The starting design is an antibody Fv that sits against a helical surface, and the adjoining loops, of a site-specific integrase from Eubacteriales. Every structure and binding outcome described here comes from computation rather than experiment. Residues are numbered sequentially along each chain, not by an antibody scheme.

Target sequence: MSITSQQIEAFSQNLYEEERSPGTIENYVRHVRTFAAWLGRGEVTKEVAAGWKAYLVTAGYAPATINAMLGSLNRFFAFMDWQDCQVKTLRLQRRLFRDDSRELTRAEYDRLLTTAHAQGRERLALLMEAICATGIRVSEVRYLTVEAVQKGRAEIALKGKVRTILIPSKLRKKLLKFARKNKTASGELFPSPETESPCPESRFGQR

Starting design: VH: QITLKESGPTLVKPTQTLTLTCTFSGFGYSLRDVVISWIRQPPGKALEWLASIFIGDRTDYNPSLKSRLTVTKDTSKNQVVLTMTNMDPVDTATYYCARLDVNYFDYWGQGTLVTVSS VL: DIQMTQSPSSLSTSVGDRVTITCRASQDVDVFLAWYQQKPGKAPKLLIYDANALQSGVASRFSGSGSGTDFTFTISSLQPEDVATYFCQQASENGFTFGQGTKLEIK

The predicted pose of the binder on its target:
Amino acid sequence: MSITSQQIEAFSQNLYEEERSPGTIENYVRHVRTFAAWLGRGEVTKEVAAGWKAYLVTAGYAPATINAMLGSLNRFFAFMDWQDCQVKTLRLQRRLFRDDSRELTRAEYDRLLTTAHAQGRERLALLMEAICATGIRVSEVRYLTVEAVQKGRAEIALKGKVRTILIPSKLRKKLLKFARKNKTASGELFPSPETESPCPESRFGQR
Amino acid sequence: QITLKESGPTLVKPTQTLTLTCTFSGFGYSLRDVVISWIRQPPGKALEWLASIFIGDRTDYNPSLKSRLTVTKDTSKNQVVLTMTNMDPVDTATYYCARLDVNYFDYWGQGTLVTVSS
Amino acid sequence: DIQMTQSPSSLSTSVGDRVTITCRASQDVDVFLAWYQQKPGKAPKLLIYDANALQSGVASRFSGSGSGTDFTFTISSLQPEDVATYFCQQASENGFTFGQGTKLEIK
């Protein structure tokens, strides 16, 4: 499914019929057009929408602006009956201002952002697919190595326990292609990647 | 509301590299959030899309010309730069930059004629 | 690569006449087709997008129709200022391709 100019105009008209102010409508439409301008002529999926969120962080948008842009996009997805593509807004701004034991340090937050920023859309999408397909935690992504992918399995050793995860053949092919494209001959495919586990792939393709 | 202006040499010699600059301006818009494309038109012939640079600096190139083209964006200068290597007389054309709005080009620069001749 | 073929290549007609120009795609492009007007020495101007939608600020005498591979552009009543070359453009897959153009003149 691709975004068309007419779909965006229908969204604008729907907001007008809901009696939204002209300024609000302009912002919603602009945010959706910005997503479309990032996506290009690709298909809209949950994976793509999650990649958009990661891009906005990488590009240095303020957290409040990111949440406004994601809110507009989620509203457009609801209008299109594409609820499966919706993504959660950021909670990092609230955590940065809170002084409790669950608060990320600035260095940890910057590392998460830097990793997301450096990976781009293709890399982030593949990382999320890998986490979903294997069931590993974000902290365990370092065990996805060229060697593990070549074997079709990874052994995770954490706190004195070892478990083996299987790498599905379709994912294995993608990860090997990614390794060749990035000229990674050995070691970690996704160095320094700490983020939340992604949602399952959306039910894309309905019209 | 959006203004695009092409600049660069009007005459290049065969085998030289062409560098063209598209300068963007528009109240309420940032080049960060705009997709810019390069399109050329040989005299009396059809338009030919060359390249697009998307938000996030991802670039798409016309496959027939991809090995000769590079597009970069400098948002601090409001500029998009096209580089085309190994120019030939058949590359003589008016070169446009244009904004891509989803799938279609709604704002165009005035164009700049580039002649490739000895 | 999707080729766009326009017909006719040129057309000469009278003020007030109905003008019809066709565009055929070598592959199914769904509704991802636009029409442009280009006057001599000027950049193209977008008239119709998504096959049948009128661009803002464009006169209502211009219209488009079609889907898949066969598209039609119509001027319901030709005006003197409509003398131009008209192009179609597809956007359904990798890259963008334009028709070769139809030159419209007034007798």
């Amino acid at each position: 499914m691709s975004i068309t100019s007419q779909q965006i105009e229908a969204f604008s008209q729907n907001l007008y019929e809901e009696e939204r102010s002209p300024g609000t409508i302009e912002n919603y439409v602009r945010h959706v057009r910005t997503f479309a301008a990032w996506l290009g002529r690709g298909e809209v999926t949950k994976e793509v929408a999650a990649g958009w969120k990661a891009y906005l962080v990488t590009a240095g948008y303020a957290p409040a602006t990111i949440n406004a842009m994601l809110g507009s996009l989620n509203r457009f997805f609801a209008f299109m009956d594409w609820q499966d593509c919706q993504v959660k807004t950021l909670r990092l701004q609230r955590r940065l201002f809170r002084d409790d034991s669950r608060e990320l340090t600035r260095a940890e937050y910057d590392r998460l952002l830097t990793t997301a920023h450096a990976q781009g859309r293709e890399r982030l999408a593949l990382l999320m697919e890998a986490i979903c397909a294997t069931g590993i935690r974000v902290s365990e992504v370092r065990y996805l190595t060229v060697e593990a992918v070549q074997k079709g399995r990874a052994e995770i050793a954490l706190k004195g326990k070892v478990r083996t995860i299987l790498i599905p053949s379709k994912l294995r092919k993608k990860l090997l292609k990614f390794a060749r494209k990035n000229k990674t001959a050995s070691g970690e495919l996704f160095p320094s990647p700490e983020t939340e586990s992604p949602c399952p792939e959306s039910r894309f393709g309905q019209r | 509301q959006i203004t695009l202006k092409e600049s660069g040499p009007t005459l290049v010699k065969p085998t030289q590299t062409l560098t063209l600059t598209c300068t963007f301006s528009g109240f309420g818009y940032s080049l960060r959030d705009v997709v810019i494309s390069w399109i050329r038109q040989p005299p009396g012939k059809a338009l030919e899309w060359l390249a697009s640079i998307f938000i996030g600096d991802r670039t798409d190139y016309n496959p027939s010309l991809k090995s000769r083209l590079t597009v970069t964006k400098d948002t601090s200068k409001n500029q998009v730069v096209l580089t085309m290597t190994n120019m030939d007389p058949v590359d003589t054309a008016t070169y446009y930059c244009a904004r891509l709005d989803v799938n279609y080009f709604d704002y165009w620069g005035q164009g700049t004629l580039v002649t490739v001749s000895s | 690569d999707i080729q766009m073929t326009q017909s006719p290549s040129s057309l000469s007609t009278s003020v007030g006449d109905r003008v019809t120009i066709t565009c055929r795609a070598s592959q199914d492009v769904d509704v991802f087709l636009a029409w442009y007007q280009q006057k001599p020495g000027k950049a193209p101007k977008l008239l119709i997008y998504d096959a049948n939608a009128l661009q803002s600020g464009v006169a209502s005498r211009f219209s488009g129709s079609g889907s898949g591979t066969d598209f039609t552009f119509t001027i319901s009543s030709l005006q003197p200022e409509d003398v131009a070359t008209y192009f179609c453009q597809q956007a359904s897959e990798n890259g963008f391709t334009f028709g070769q153009g139809t030159k419209l003149e007034i007798k």

In CDR-H2, heavy-chain I55 rests among target T34, A37, W38 and Y55. Beside it, heavy-chain F54 covers target G40 and heavy-chain R58 hydrogen-bonds to the backbone of target L39. CDR-H1 reaches target A37, A59 and Y61, while in CDR-H3 heavy-chain D101 forms a salt bridge with target R33. The light chain lies along the target's N-terminal residues T4, S5, Q6 and E9. This design serves as the current lead until a variant outranks it.

In the first step, the binder is altered by heavy-chain G56W and light-chain G95E, and its predicted grip is greatly loosened. The variant cannot be placed reliably on the target. In the lead, the backbone of heavy-chain G56 hydrogen-bonds to target Y55, whereas light-chain G95 has no stable contact. An indole may be too bulky for so close a backbone approach, although the two changes are not separated. Neither is kept.

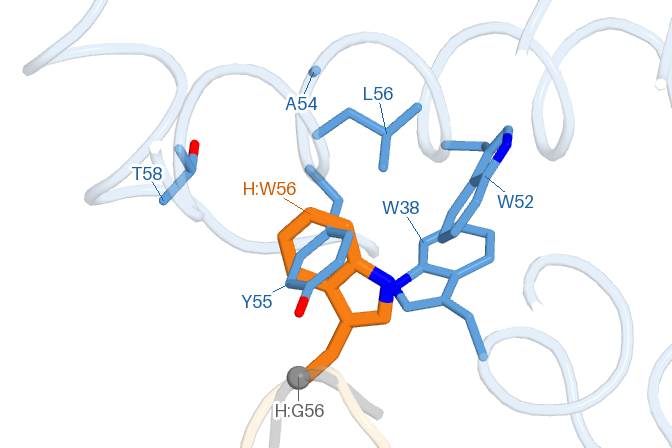
Heavy-chain G56W is laid onto the earlier pose near target W38, W52 and Y55, with the old residue gray, the new side chain orange and the target's residues blue. Throughout, dashed lines are the polar contacts of just the one model drawn; the text counts only contacts that most of the models share.

Heavy-chain V35I with light-chain N52F reads as a large loss in predicted affinity. No dependable pose emerges. In the lead, heavy-chain V35 leans against target A37 and light-chain N52 hydrogen-bonds to target Q6. Isoleucine may crowd the first site, and a phenylalanine side chain cannot supply the hydrogen bond at the second. Either could be responsible, and both are dropped.

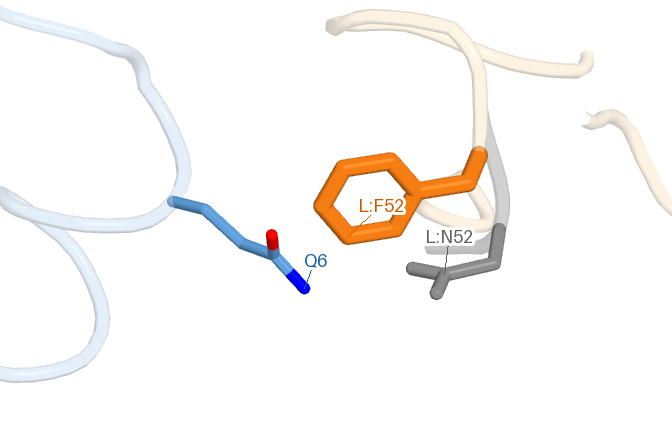
Light-chain N52F is shown beside target Q6.

Scoring of heavy-chain R32L together with G56W places the variant far below the current lead. Its position on the target is unresolved. Heavy-chain R32 ordinarily lies against target Y61 and donates a hydrogen bond to the backbone of target A59, which a leucine side chain cannot do. Both variants carrying G56W fare badly, casting suspicion on the tryptophan without isolating it. The lead stands.

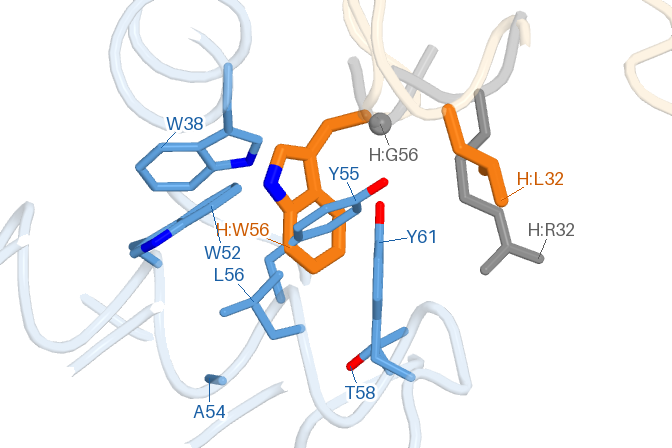
Heavy-chain G56W and R32L are laid onto the earlier pose, with target W38, Y55 and Y61 among the residues drawn.

Once heavy-chain I55V is made, the binder is expected to grip more tightly than the current lead does. Valine, shorter by one carbon, gives up target T34 but stays against A37, W38 and Y55, and its backbone now hydrogen-bonds to that of target A37. The smaller side chain plausibly lets the loop settle more comfortably. Elsewhere, heavy-chain D33 takes up contact with target T34, heavy-chain D60 forms a salt bridge with target R41, and light-chain Y49 loses its hold on target E9. This variant becomes the lead.

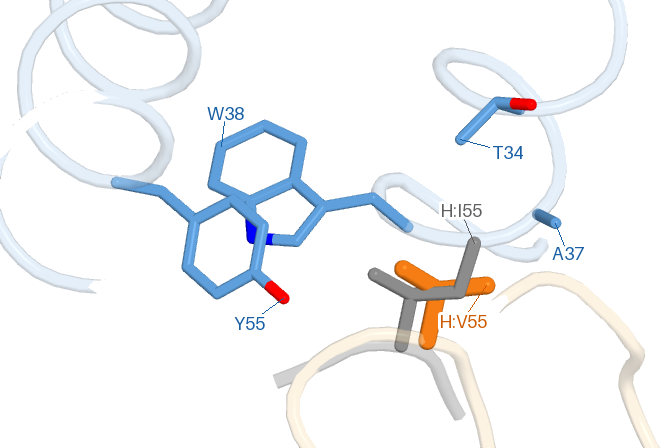
Heavy-chain I55V is shown among target T34, A37, W38 and Y55.

With heavy-chain D33E and light-chain V29I, predicted binding goes up. The glutamate rests against target T34 as the aspartate did, offering the same charge with a longer reach, while light-chain position 29 has no lasting target contact in either form. Target R41 trades its salt bridge with heavy-chain D60 for a hydrogen bond to the backbone of light-chain G95. These contacts do not clearly explain the gain, and neither change can be credited alone. Both are carried forward.

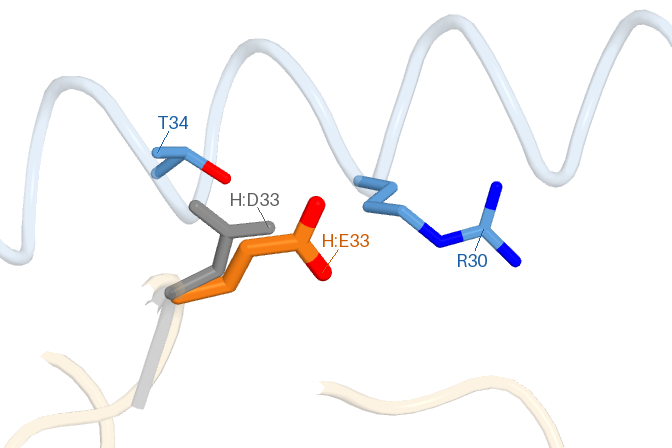
Heavy-chain D33E is shown near target R30 and T34, with the old binder laid onto the new pose.

The next step introduces heavy-chain R58Y, and the modelled grip slackens severely. The arginine hydrogen-bonds to the backbone of target L39, whereas the tyrosine variant finds no trustworthy pose. A flexible, positively charged donor suits a backbone carbonyl, and a rigid phenol probably cannot present its hydroxyl in the same place. Arginine is retained.

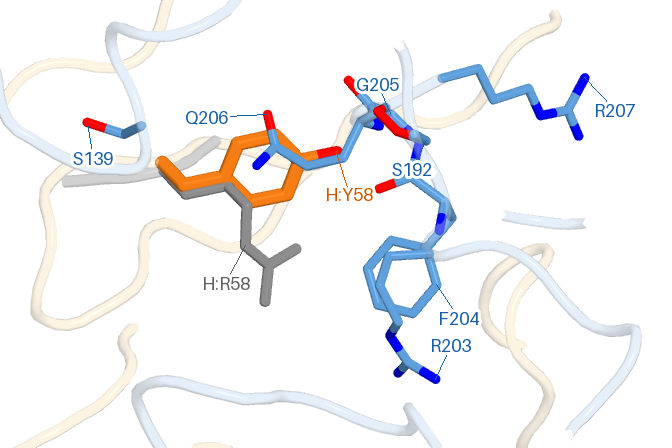
Heavy-chain R58Y is laid onto the earlier pose, with target S139, S192 and R203 to R207 drawn.

Heavy-chain V35A is best read as a gain in predicted affinity. Where valine pressed against target A37, alanine only grazes it, and the binder shifts on the target. Removing bulk may allow the rest of the interface to seat better, a reading consistent with the poor showing of the variant that carried isoleucine here. The alanine joins the lead.

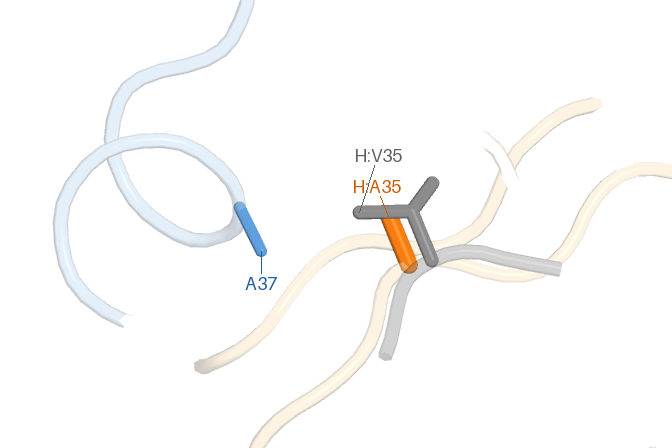
Heavy-chain V35A is shown next to target A37.

When scored against the target, light-chain G95A comes out about level with the current lead. The glycine's backbone hydrogen bond to target R41 gives way to a glancing contact, which suggests that this bond contributes little on its own. The lead keeps its glycine.

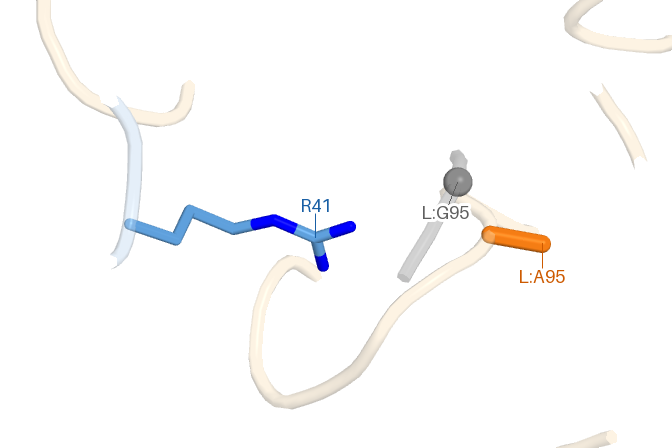
Light-chain G95A is shown with target R41.

With heavy-chain V55I and Y104Q in place, the binder is predicted to hold far more loosely than the current lead. Isoleucine regains target T34 and keeps the backbone bond to target A37, while glutamine hydrogen-bonds to target S5, which the tyrosine only brushed. Heavy-chain N103 gains a hydrogen bond to the backbone of target I3, and light-chain D50 meets target T4. However, heavy-chain E33 loses target T34 and light-chain G95 loses its bond to target R41. New contacts evidently do not guarantee a better fit, and neither change is adopted.

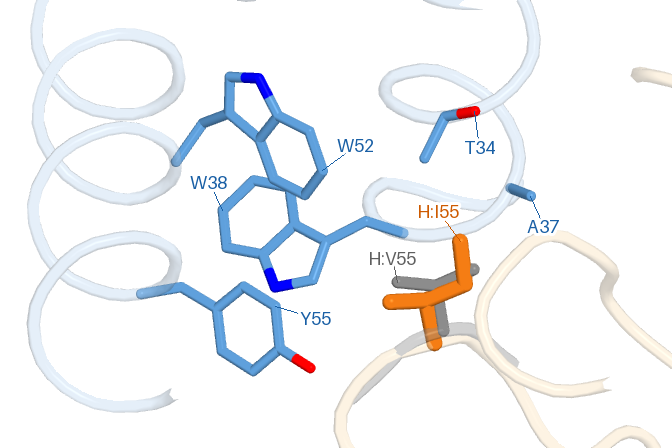
Heavy-chain V55I is shown among target T34, A37, W38, W52 and Y55.

For heavy-chain A35K combined with V102Q, computed binding falls steeply. The variant has no credible placement. Lysine puts a long, charged chain beside target A37, where space appears limited, and glutamine replaces a compact hydrophobic group that sat against target T4. Either change could do the damage, and the lead is unchanged.

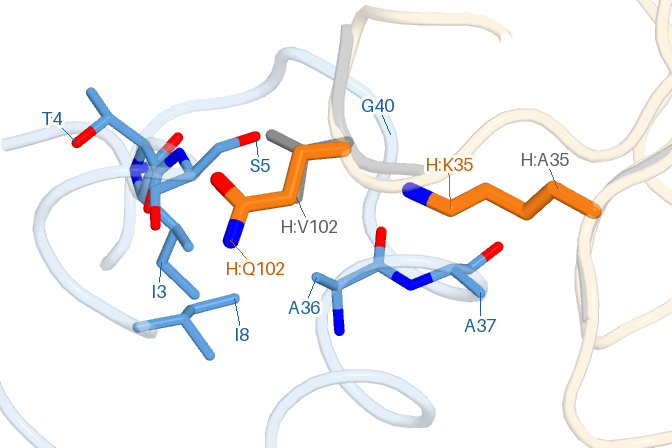
Heavy-chain V102Q and A35K are laid onto the earlier pose near target T4, S5, A36 and A37.

Altering the binder by heavy-chain V55I alone greatly weakens its predicted grip. The backbone bond to target A37 survives, so that bond cannot by itself explain the advantage of valine. As before, isoleucine reaches target T34 and heavy-chain E33 loses it. The extra carbon may therefore hold CDR-H1 away from this helix, an inference that fits every comparison at this position. Valine stays.

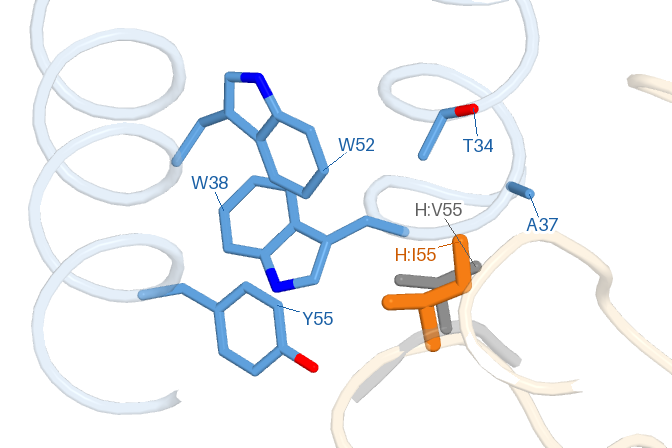
The single change heavy-chain V55I is shown with target T34, A37, W38, W52 and Y55.

Heavy-chain R58K with Y104E appears to make no real difference to predicted affinity. Lysine, another flexible cationic donor, preserves the hydrogen bond to the backbone of target L39. Glutamate turns a faint contact with target S5 into a hydrogen bond, and the backbone of heavy-chain D101 also bonds to that serine. Target R41 switches from light-chain G95 back to a salt bridge with heavy-chain D60. The pair is not carried forward.

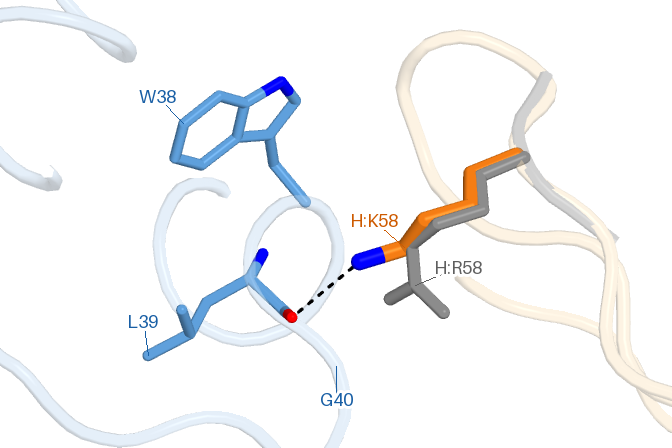
Heavy-chain R58K is shown beside target W38, L39 and G40.

Scoring puts light-chain N94Y roughly on a par with the current lead. The asparagine only skims target R41, and the tyrosine finds no steady partner. Light-chain G95 loses its bond to target R41, again at no evident cost. The lead remains as it is.

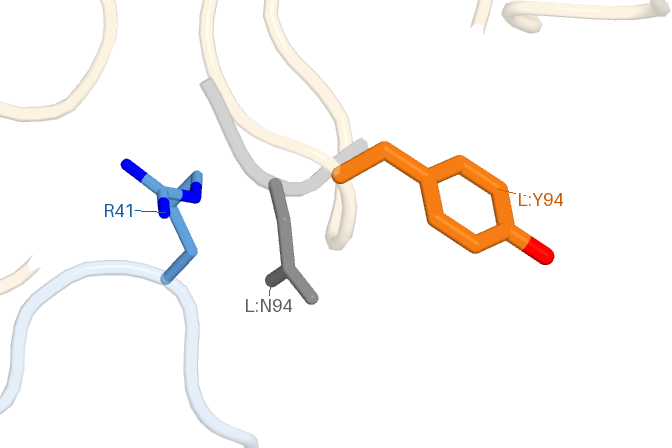
Light-chain N94Y is shown near target R41.

Once heavy-chain R58F is made, the binder is expected to grip far more loosely than the current lead. No reliable pose is found. Phenylalanine has no side-chain donor for the backbone of target L39. With both aromatic residues faring badly and the lysine variant holding level, the position seems to need a flexible, cationic donor. The change is discarded.

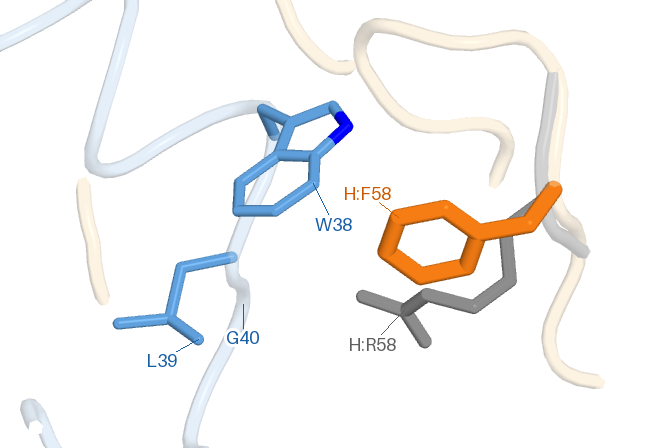
Heavy-chain R58F is laid onto the earlier pose beside target W38, L39 and G40.

The best design overall carries heavy-chain D33E, V35A and I55V with light-chain V29I. It ranks far above the start, and its interface is predicted with confidence.

Final design: VH: QITLKESGPTLVKPTQTLTLTCTFSGFGYSLREVAISWIRQPPGKALEWLASIFVGDRTDYNPSLKSRLTVTKDTSKNQVVLTMTNMDPVDTATYYCARLDVNYFDYWGQGTLVTVSS VL: DIQMTQSPSSLSTSVGDRVTITCRASQDIDVFLAWYQQKPGKAPKLLIYDANALQSGVASRFSGSGSGTDFTFTISSLQPEDVATYFCQQASENGFTFGQGTKLEIK

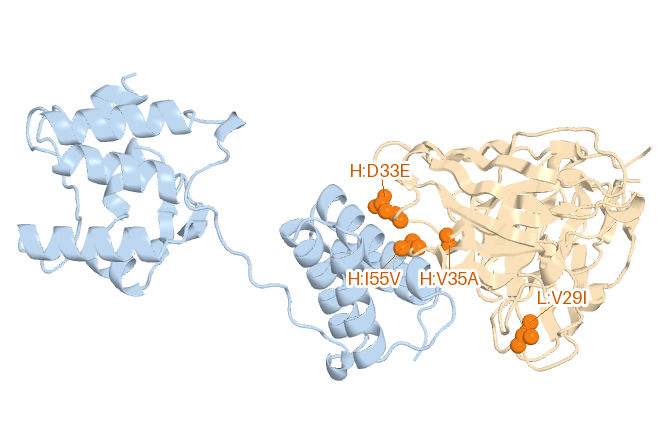
The whole final complex is shown with the target pale blue, the binder pale orange and the side chains that differ from the start as orange spheres.

The predictions favor a binder that fits closely around target T34 to G40. This means valine rather than isoleucine at heavy-chain 55, against target A37, W38 and Y55, a small residue such as alanine at heavy-chain 35, and arginine or probably lysine at heavy-chain 58 for the backbone of target L39. In the final model, acidic heavy-chain E33 and D101 pair with target R30 and R33 respectively, aromatic heavy-chain Y29 also lies against R30, and heavy-chain F54 covers target A37 and G40. Heavy-chain R32 holds target A59 and Y61, hydrophobic heavy-chain V102 and light-chain F32 meet target T4, and polar light-chain D50 and N52 hydrogen-bond to target Q6. CDR-L3 engages target R41 largely through its backbone, and tolerates the changes tried at light-chain 94 and 95. The predictions most clearly disfavor extra bulk at heavy-chain 35 and 55 and aromatic rings at heavy-chain 58. Tryptophan at heavy-chain 56 is also suspect, although that evidence comes only from paired changes.